Changing a minibinder against a bacterial nucleotidyl transferase domain-containing protein

Our target is a bacterial nucleotidyl transferase domain-containing protein, possibly a single domain of it.

The target sequence: MKALVFAAGLGTRLRPLTDSIPKALVSVGGVPMLERVILKLKACGIDAFVVNTCHFAVKIEEFLASRQDFGVHIDLSFEPGGPYETGGGIKFARRLLGDDRFLAHNVDMLGGSDLAPLFSADDPSSLATLLVTDAEAGRYLLFDDDMCLAGWTDVRTGEVRSPYPDFDAASCRRLAFCGIHIISPEVFPLMEAWPRKFSITDFYLSVAARYRIRAAYVPGLKIVDIGSPETLARAGRMLAAGEI

The starting minibinder: MTEEEARKKGYRILGRLPADFSEEEVLSFVREVFEGAKDENGEPLYDVEAVLRYDEKLGPYWMIVQRKKEN

Predicted structure:
Amino acid sequence: MKALVFAAGLGTRLRPLTDSIPKALVSVGGVPMLERVILKLKACGIDAFVVNTCHFAVKIEEFLASRQDFGVHIDLSFEPGGPYETGGGIKFARRLLGDDRFLAHNVDMLGGSDLAPLFSADDPSSLATLLVTDAEAGRYLLFDDDMCLAGWTDVRTGEVRSPYPDFDAASCRRLAFCGIHIISPEVFPLMEAWPRKFSITDFYLSVAARYRIRAAYVPGLKIVDIGSPETLARAGRMLAAGEI
Amino acid sequence: MTEEEARKKGYRILGRLPADFSEEEVLSFVREVFEGAKDENGEPLYDVEAVLRYDEKLGPYWMIVQRKKEN
Repeated sequence: MKALVFAAGLGTRLRPLTDSIPKALVSVGGVPMLERVILKLKACGIDAFVVNTCHFAVKIEEFLASRQDFGVHIDLSFEPGGPYETGGGIKFARRLLGDDRFLAHNVDMLGGSDLAPLFSADDPSSLATLLVTDAEAGRYLLFDDDMCLAGWTDVRTGEVRSPYPDFDAASCRRLAFCGIHIISPEVFPLMEAWPRKFSITDFYLSVAARYRIRAAYVPGLKIVDIGSPETLARAGRMLAAGEI
Repeated sequence: MTEEEARKKGYRILGRLPADFSEEEVLSFVREVFEGAKDENGEPLYDVEAVLRYDEKLGPYWMIVQRKKEN
């Protein structure tokens, strides 16, 4: 199984820290996030990686070379005119990801080191399996009684999105997506009509009425993003406390 | 040049792009991103090439390669 690590992000919410380095190379506890993600996935038995890049492609390449690619195989996916976002990044990396199911991992997610629940829950007949938890968040995925994706909500605005007409969000389980998922290569023909830049969540919602997208639910999963100064500081405290 | 030959020549493959990008577009993007990678004399640190390749399943693509310049 190959892994795609999303490292093309500018990290604009972390400026000025990210004026000269990508979000992927922001350190937490003295270790760059890209290193943490690669070593985490390597410990799960993954030895073939795709890392997408954009504005900081040189710095990403130099970093990986300085670590001898952590002893794993790493292909780079440069996104000219990007970043292409999570859906666009997957679509654009098609030649590198091949014909098998692959794992995708956001670079800014710290923790969640035990991925055995995700691998055990992955059903080869599903289009994707999404790692989810019961943490408080601003945005949630909505799952039906079979733990299949049915919708999305932003609790700050009250917005609800679903492929289903007359959708009843109140009947669904509301779970936080951890930015870690296993994806069927069957997504690629479904993505042909999509533009160069799009979110994977928008894609999943568009096809969820026709294709099974399942939750891998892990209650109380210790995982945190580092995408803002507040969440970066919280991640640092959790790491120092041994909670991650 | 094949991907294997590029690696033997010390190139790193940065990306594989659809052939609907022109060579000039590809190189323009690559140069813009890497223009800040210069030595103390202001010379580029890297050789960058775009090589048109063919994949049996997916058809033509641009292989974008980089290696550190010698001297």

Every structure and binding effect we discuss is a computational prediction, not a measurement.

The predicted effect of Gly15→Phe is that binding gets far weaker. Gly15, in the binder's first strand, just grazes the target's Leu76 and Phe78, and the mutant has no reliable bound structure. Presumably the strand lies too close to the target to admit a ring. The starting design remains the current lead.

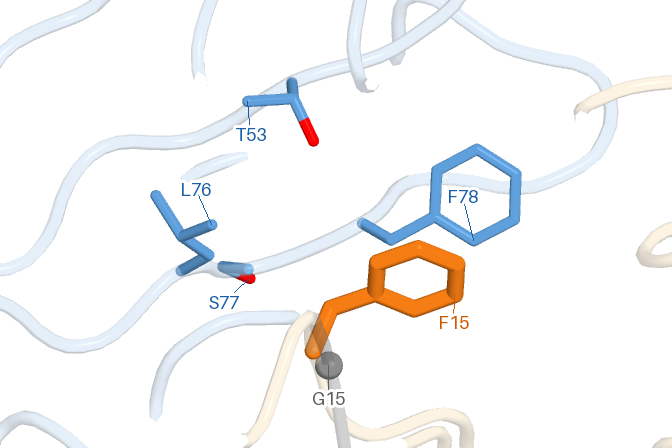
Gly15→Phe laid onto the earlier pose near target Thr53, Leu76, Ser77 and Phe78, with the old residue gray, the new orange and the target's blue. Dashes in these pictures mark polar contacts in a single prediction; the text follows the consensus of the predictions, so the two can differ.

If we introduce Gly59→Trp, we can expect steady binding. Glycine and tryptophan alike only brush the target's Arg95 from the third strand, so the large ring seems to find little to hold. That arginine trades its contacts with binder Leu58 for a salt bridge to binder Asp55. We keep glycine.

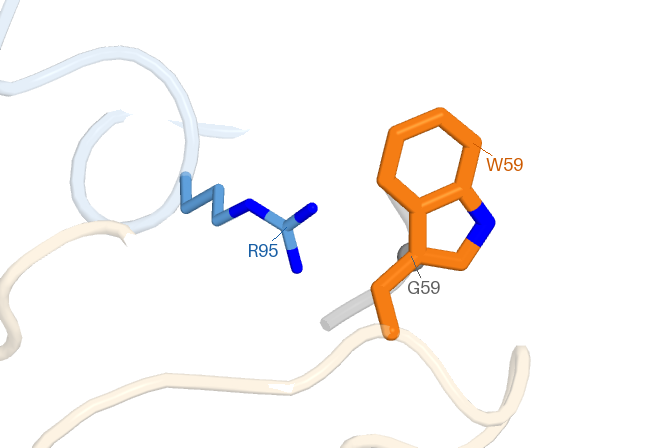
Gly59→Trp beside target Arg95.

Against the current lead, Leu14→Phe is predicted to bind far better. In the first strand, leucine rests against the target's Glu61; phenylalanine instead meets its Ala57 and Phe78, keeping the backbone hydrogen bond to Phe78. These nonpolar partners plausibly suit a hydrophobic side chain better. Binder Ile13 also gains a backbone hydrogen bond to target Leu76, although binder Arg16 loses a salt bridge. This mutant becomes the current lead.

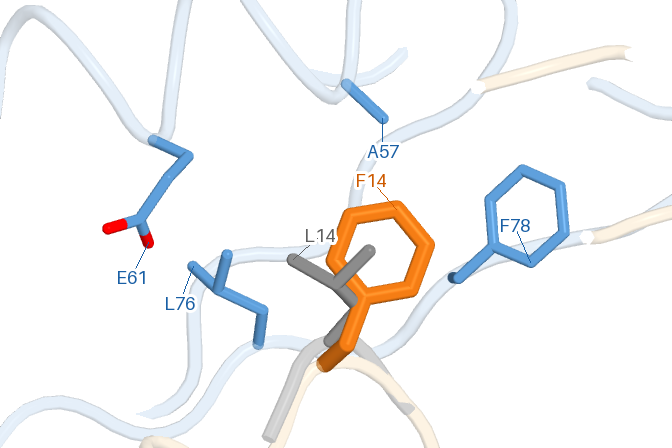
Leu14→Phe among target Ala57, Glu61, Leu76 and Phe78.

Leu17→Pro is expected to make binding neither stronger nor weaker. Both residues touch the target's Pro80 and Phe92 from the first strand. Binder Phe29 gains contacts while binder Arg12 and Ile13 lose some, perhaps an even exchange. We leave this change behind.

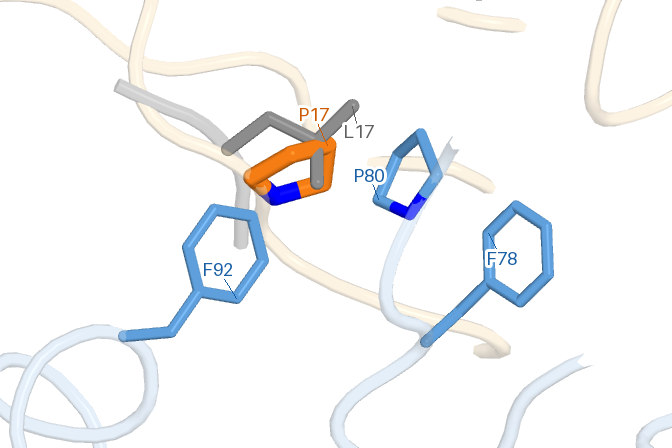
Leu17→Pro with target Phe78, Pro80 and Phe92.

If we introduce Leu58→Gly, the prediction is much looser binding. This third-strand leucine lies against the target's Arg94 and Arg95, whose long side chains offer nonpolar surface below their charges. Glycine keeps only the backbone hydrogen bond to Arg95. In this design, a new salt bridge from binder Asp55 to that arginine apparently does not compensate, so leucine stays.

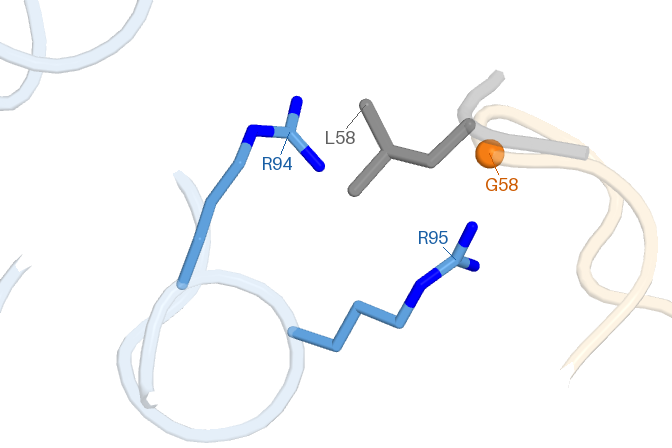
Leu58→Gly beside target Arg94 and Arg95.

Compared with the current lead, Gly36→Pro is computed to be equivalent. Neither residue makes lasting contact with the target from this loop, and we do not adopt the change.

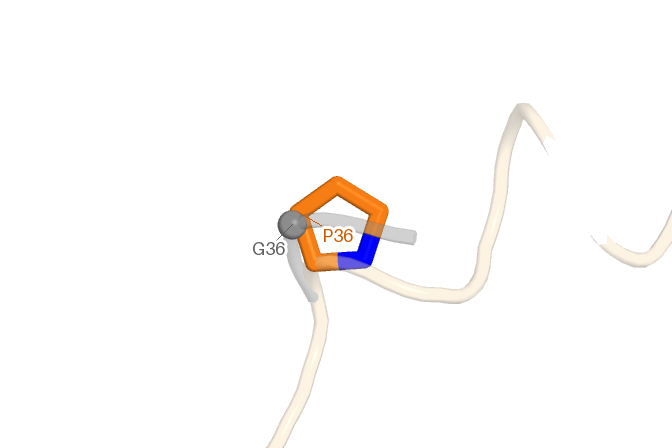
Gly36→Pro, with no target residue near enough to draw.

The predicted effect of Phe34→Asp is much weaker binding. From the second helix, phenylalanine covers the target's Val58. Aspartate still reaches Val58, and also target Lys59, but a small charged group is probably a poor partner for valine. Binder Ile13 loses its backbone bond to target Leu76 too. We keep phenylalanine.

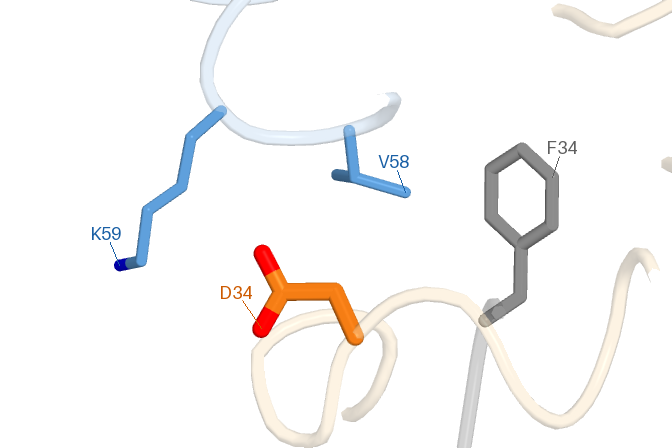
Phe34→Asp near target Val58 and Lys59, with the old binder laid onto the new pose.

With Leu58→His, we can expect looser binding. Histidine retains the backbone bond and side-chain contact with the target's Arg95 but gives up its Arg94, suggesting that the polar ring fits less well here. Elsewhere, binder Asp20 loses its salt bridge to target Arg196, and binder Phe21 leaves target Phe92. The current lead stands.

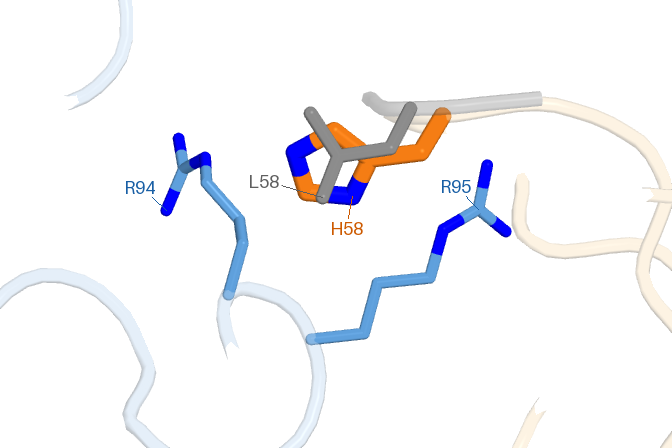
Leu58→His beside target Arg94 and Arg95.

Set against the current lead, Leu17→Val is predicted to bind better. Valine preserves leucine's contacts with the target's Pro80 and Phe92. Meanwhile, in the binder's second helix, Phe29 and Val30 reach target Phe78, and Phe29 also meets target Gly81. A compact residue that favors strands may let the helix settle closer without the losses that accompany proline. We carry Val17 forward alongside Phe14.

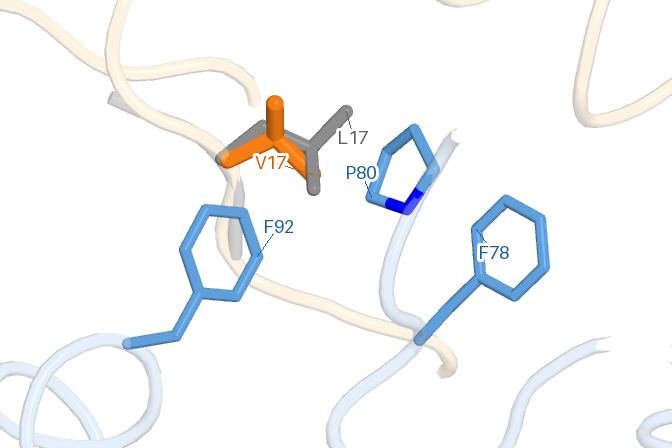
Leu17→Val with target Phe78, Pro80 and Phe92.

The expected effect of Asp55→Tyr is that binding gets weaker. This second-strand aspartate only skims the target's Arg95, and tyrosine finds no stable partner. The cost may be indirect: despite gains elsewhere, binder Arg12 loses its salt bridge to target Asp69 and its hydrogen bond to the backbone of target Ile74. Aspartate stays.

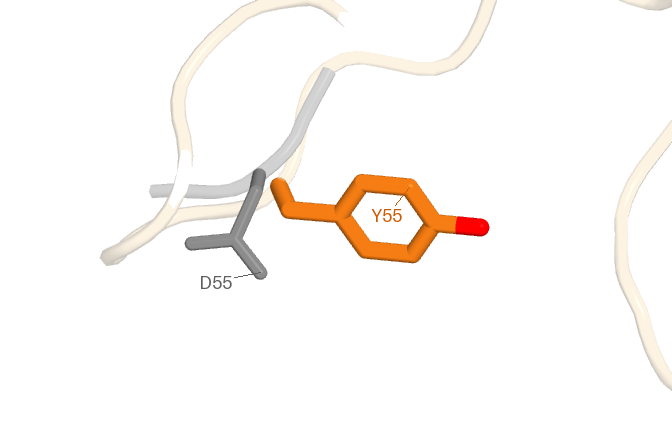
Asp55→Tyr, with the old binder laid onto the new pose and no target residue near enough to draw.

If we introduce Leu58→Gly again, now with Val17 present, the prediction is steady binding. As before, glycine loses the side-chain contacts with target Arg94 and Arg95 and keeps the backbone bond, while binder Asp55 gains its salt bridge. These local contacts do not explain the different outcome; leucine's value seems to depend on the rest of the binder. The current lead is unchanged.

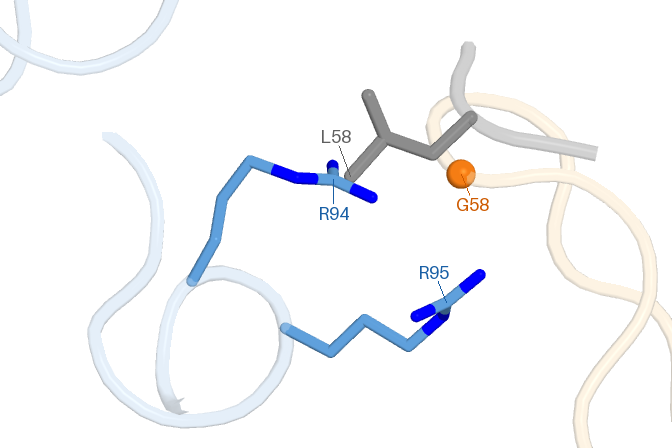
Leu58→Gly in the Val17 design, beside target Arg94 and Arg95.

Relative to the current lead, Gly15→Met is computed to be far worse. Glycine here makes a backbone hydrogen bond with the target's Leu76, whereas the mutant cannot be placed on the target with confidence. Even a flexible side chain fares like the ring, which again suggests a lack of room. We keep glycine.

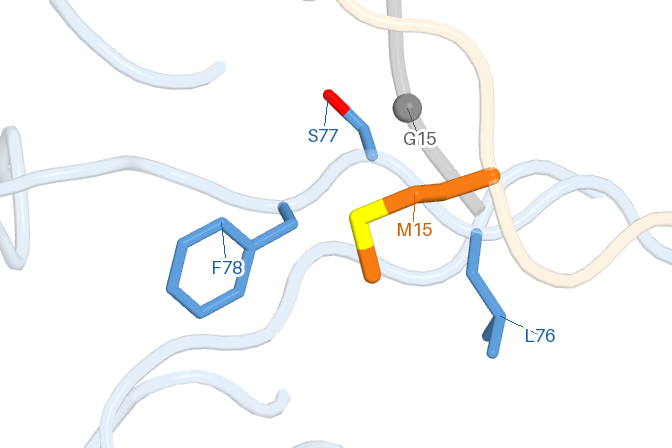
Gly15→Met with target Leu76, Ser77 and Phe78.

The predicted effect of Ala37→Tyr is that binding gets stronger. From its loop, alanine hardly reaches the target's Val58, while tyrosine lies against it. Binder Phe14 and Tyr46 gain contact with the same valine, so the benefit may come from enclosing it in aromatic rings. Although binder Ile13 loses its backbone bond to target Leu76, this mutant becomes the current lead.

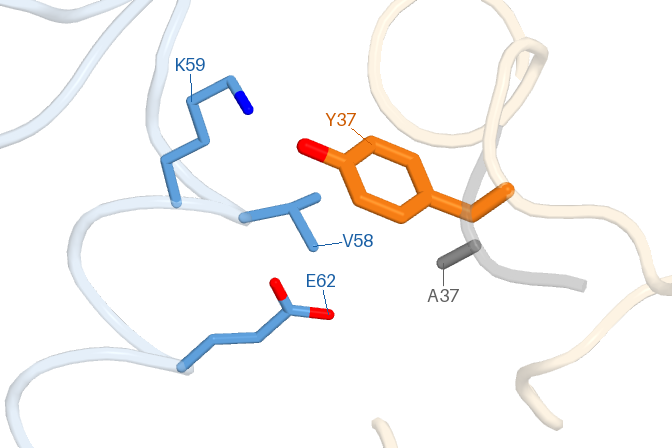
Ala37→Tyr near target Val58, Lys59 and Glu62.

If we introduce Val17→Leu, restoring the original residue, we can expect much looser binding. Both side chains touch the target's Pro80 and Phe92, but with leucine, binder Phe29 loses target Phe78 and Gly81. That fits the idea that the longer side chain holds the helix away. Valine stays.

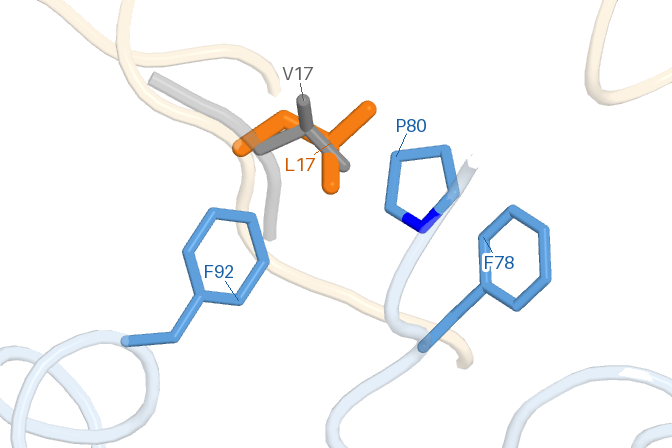
Val17→Leu with target Phe78, Pro80 and Phe92.

Against the current lead, Pro18→Asp is predicted to be equivalent. This first-strand position exchanges a nonpolar contact with the target's Phe92 for a salt bridge with its Arg95. The two seem to be of similar value, and we keep proline.

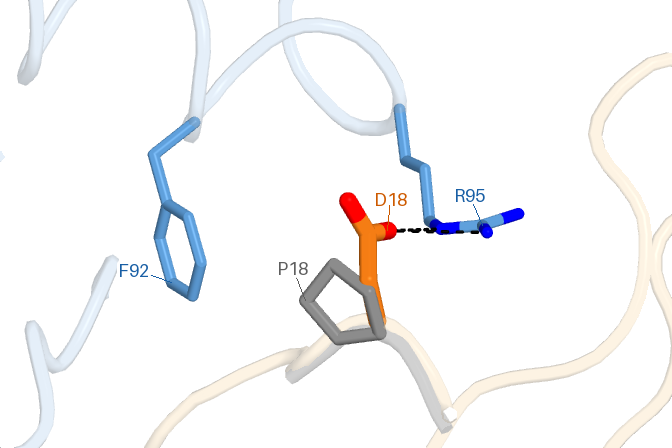
Pro18→Asp with target Phe92 and Arg95.

Glu49→His is expected to leave binding neither stronger nor weaker. Neither side chain steadily engages the target from the second strand. Binder Val33 picks up target His55 with no evident benefit, so we pass over the change.

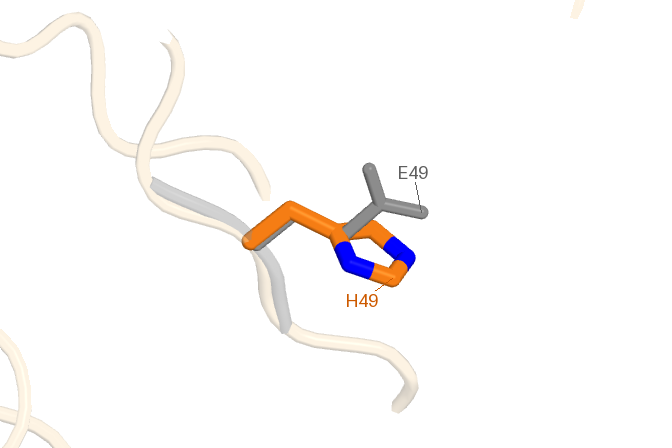
Glu49→His, with no target residue near enough to draw.

If we introduce Phe29→Arg, we can expect steady binding. Arginine keeps this helix position's contacts with the target's Pro80 and Gly81 but loses its Phe78, while binder Val33 gains target His55. Arginine's long hydrocarbon stem may partly stand in for the ring. We retain phenylalanine.

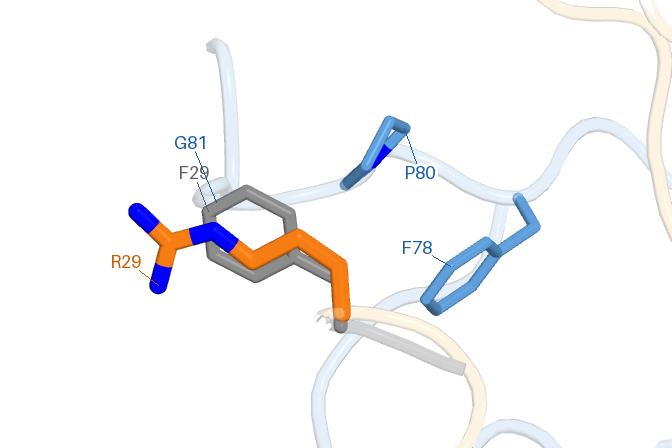
Phe29→Arg with target Phe78, Pro80 and Gly81.

The best design overall carries Leu14→Phe, Leu17→Val and Ala37→Tyr. It is predicted to bind far better than the start, and its interface is modelled with confidence.

Its sequence: MTEEEARKKGYRIFGRVPADFSEEEVLSFVREVFEGYKDENGEPLYDVEAVLRYDEKLGPYWMIVQRKKEN

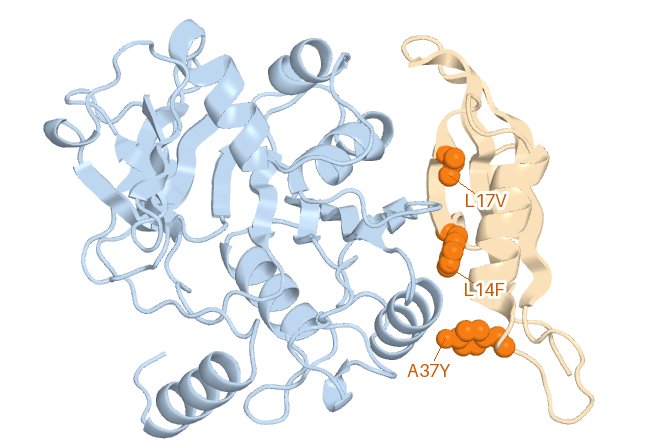
The final complex, with the target pale blue, the binder pale orange and the side chains that differ from the start as orange spheres.

So what does this target want? The predictions favor a binder strand lying close along the target's Leu76 to Phe78. On that strand, they favor an aromatic ring at position 14, glycine at 15, and a compact valine at 17 facing target Pro80 and Phe92. Around the target's Val58, they favor aromatic company from binder Phe14, Phe34, Tyr37 and Tyr46. Binder Arg12 adds salt bridges to target Glu61 and Asp69, though neither it nor Tyr46 is tested directly.

Near the target's Arg94 and Arg95, leucine is the safest choice at binder position 58, even if its importance varies with context. Binder positions 18, 29, 36, 49 and 59 each tolerate the one alternative tried. What the predictions advise against in the binder is bulk at 15, aspartate in place of the ring at 34, a return to leucine at 17, tyrosine at 55 and histidine at 58.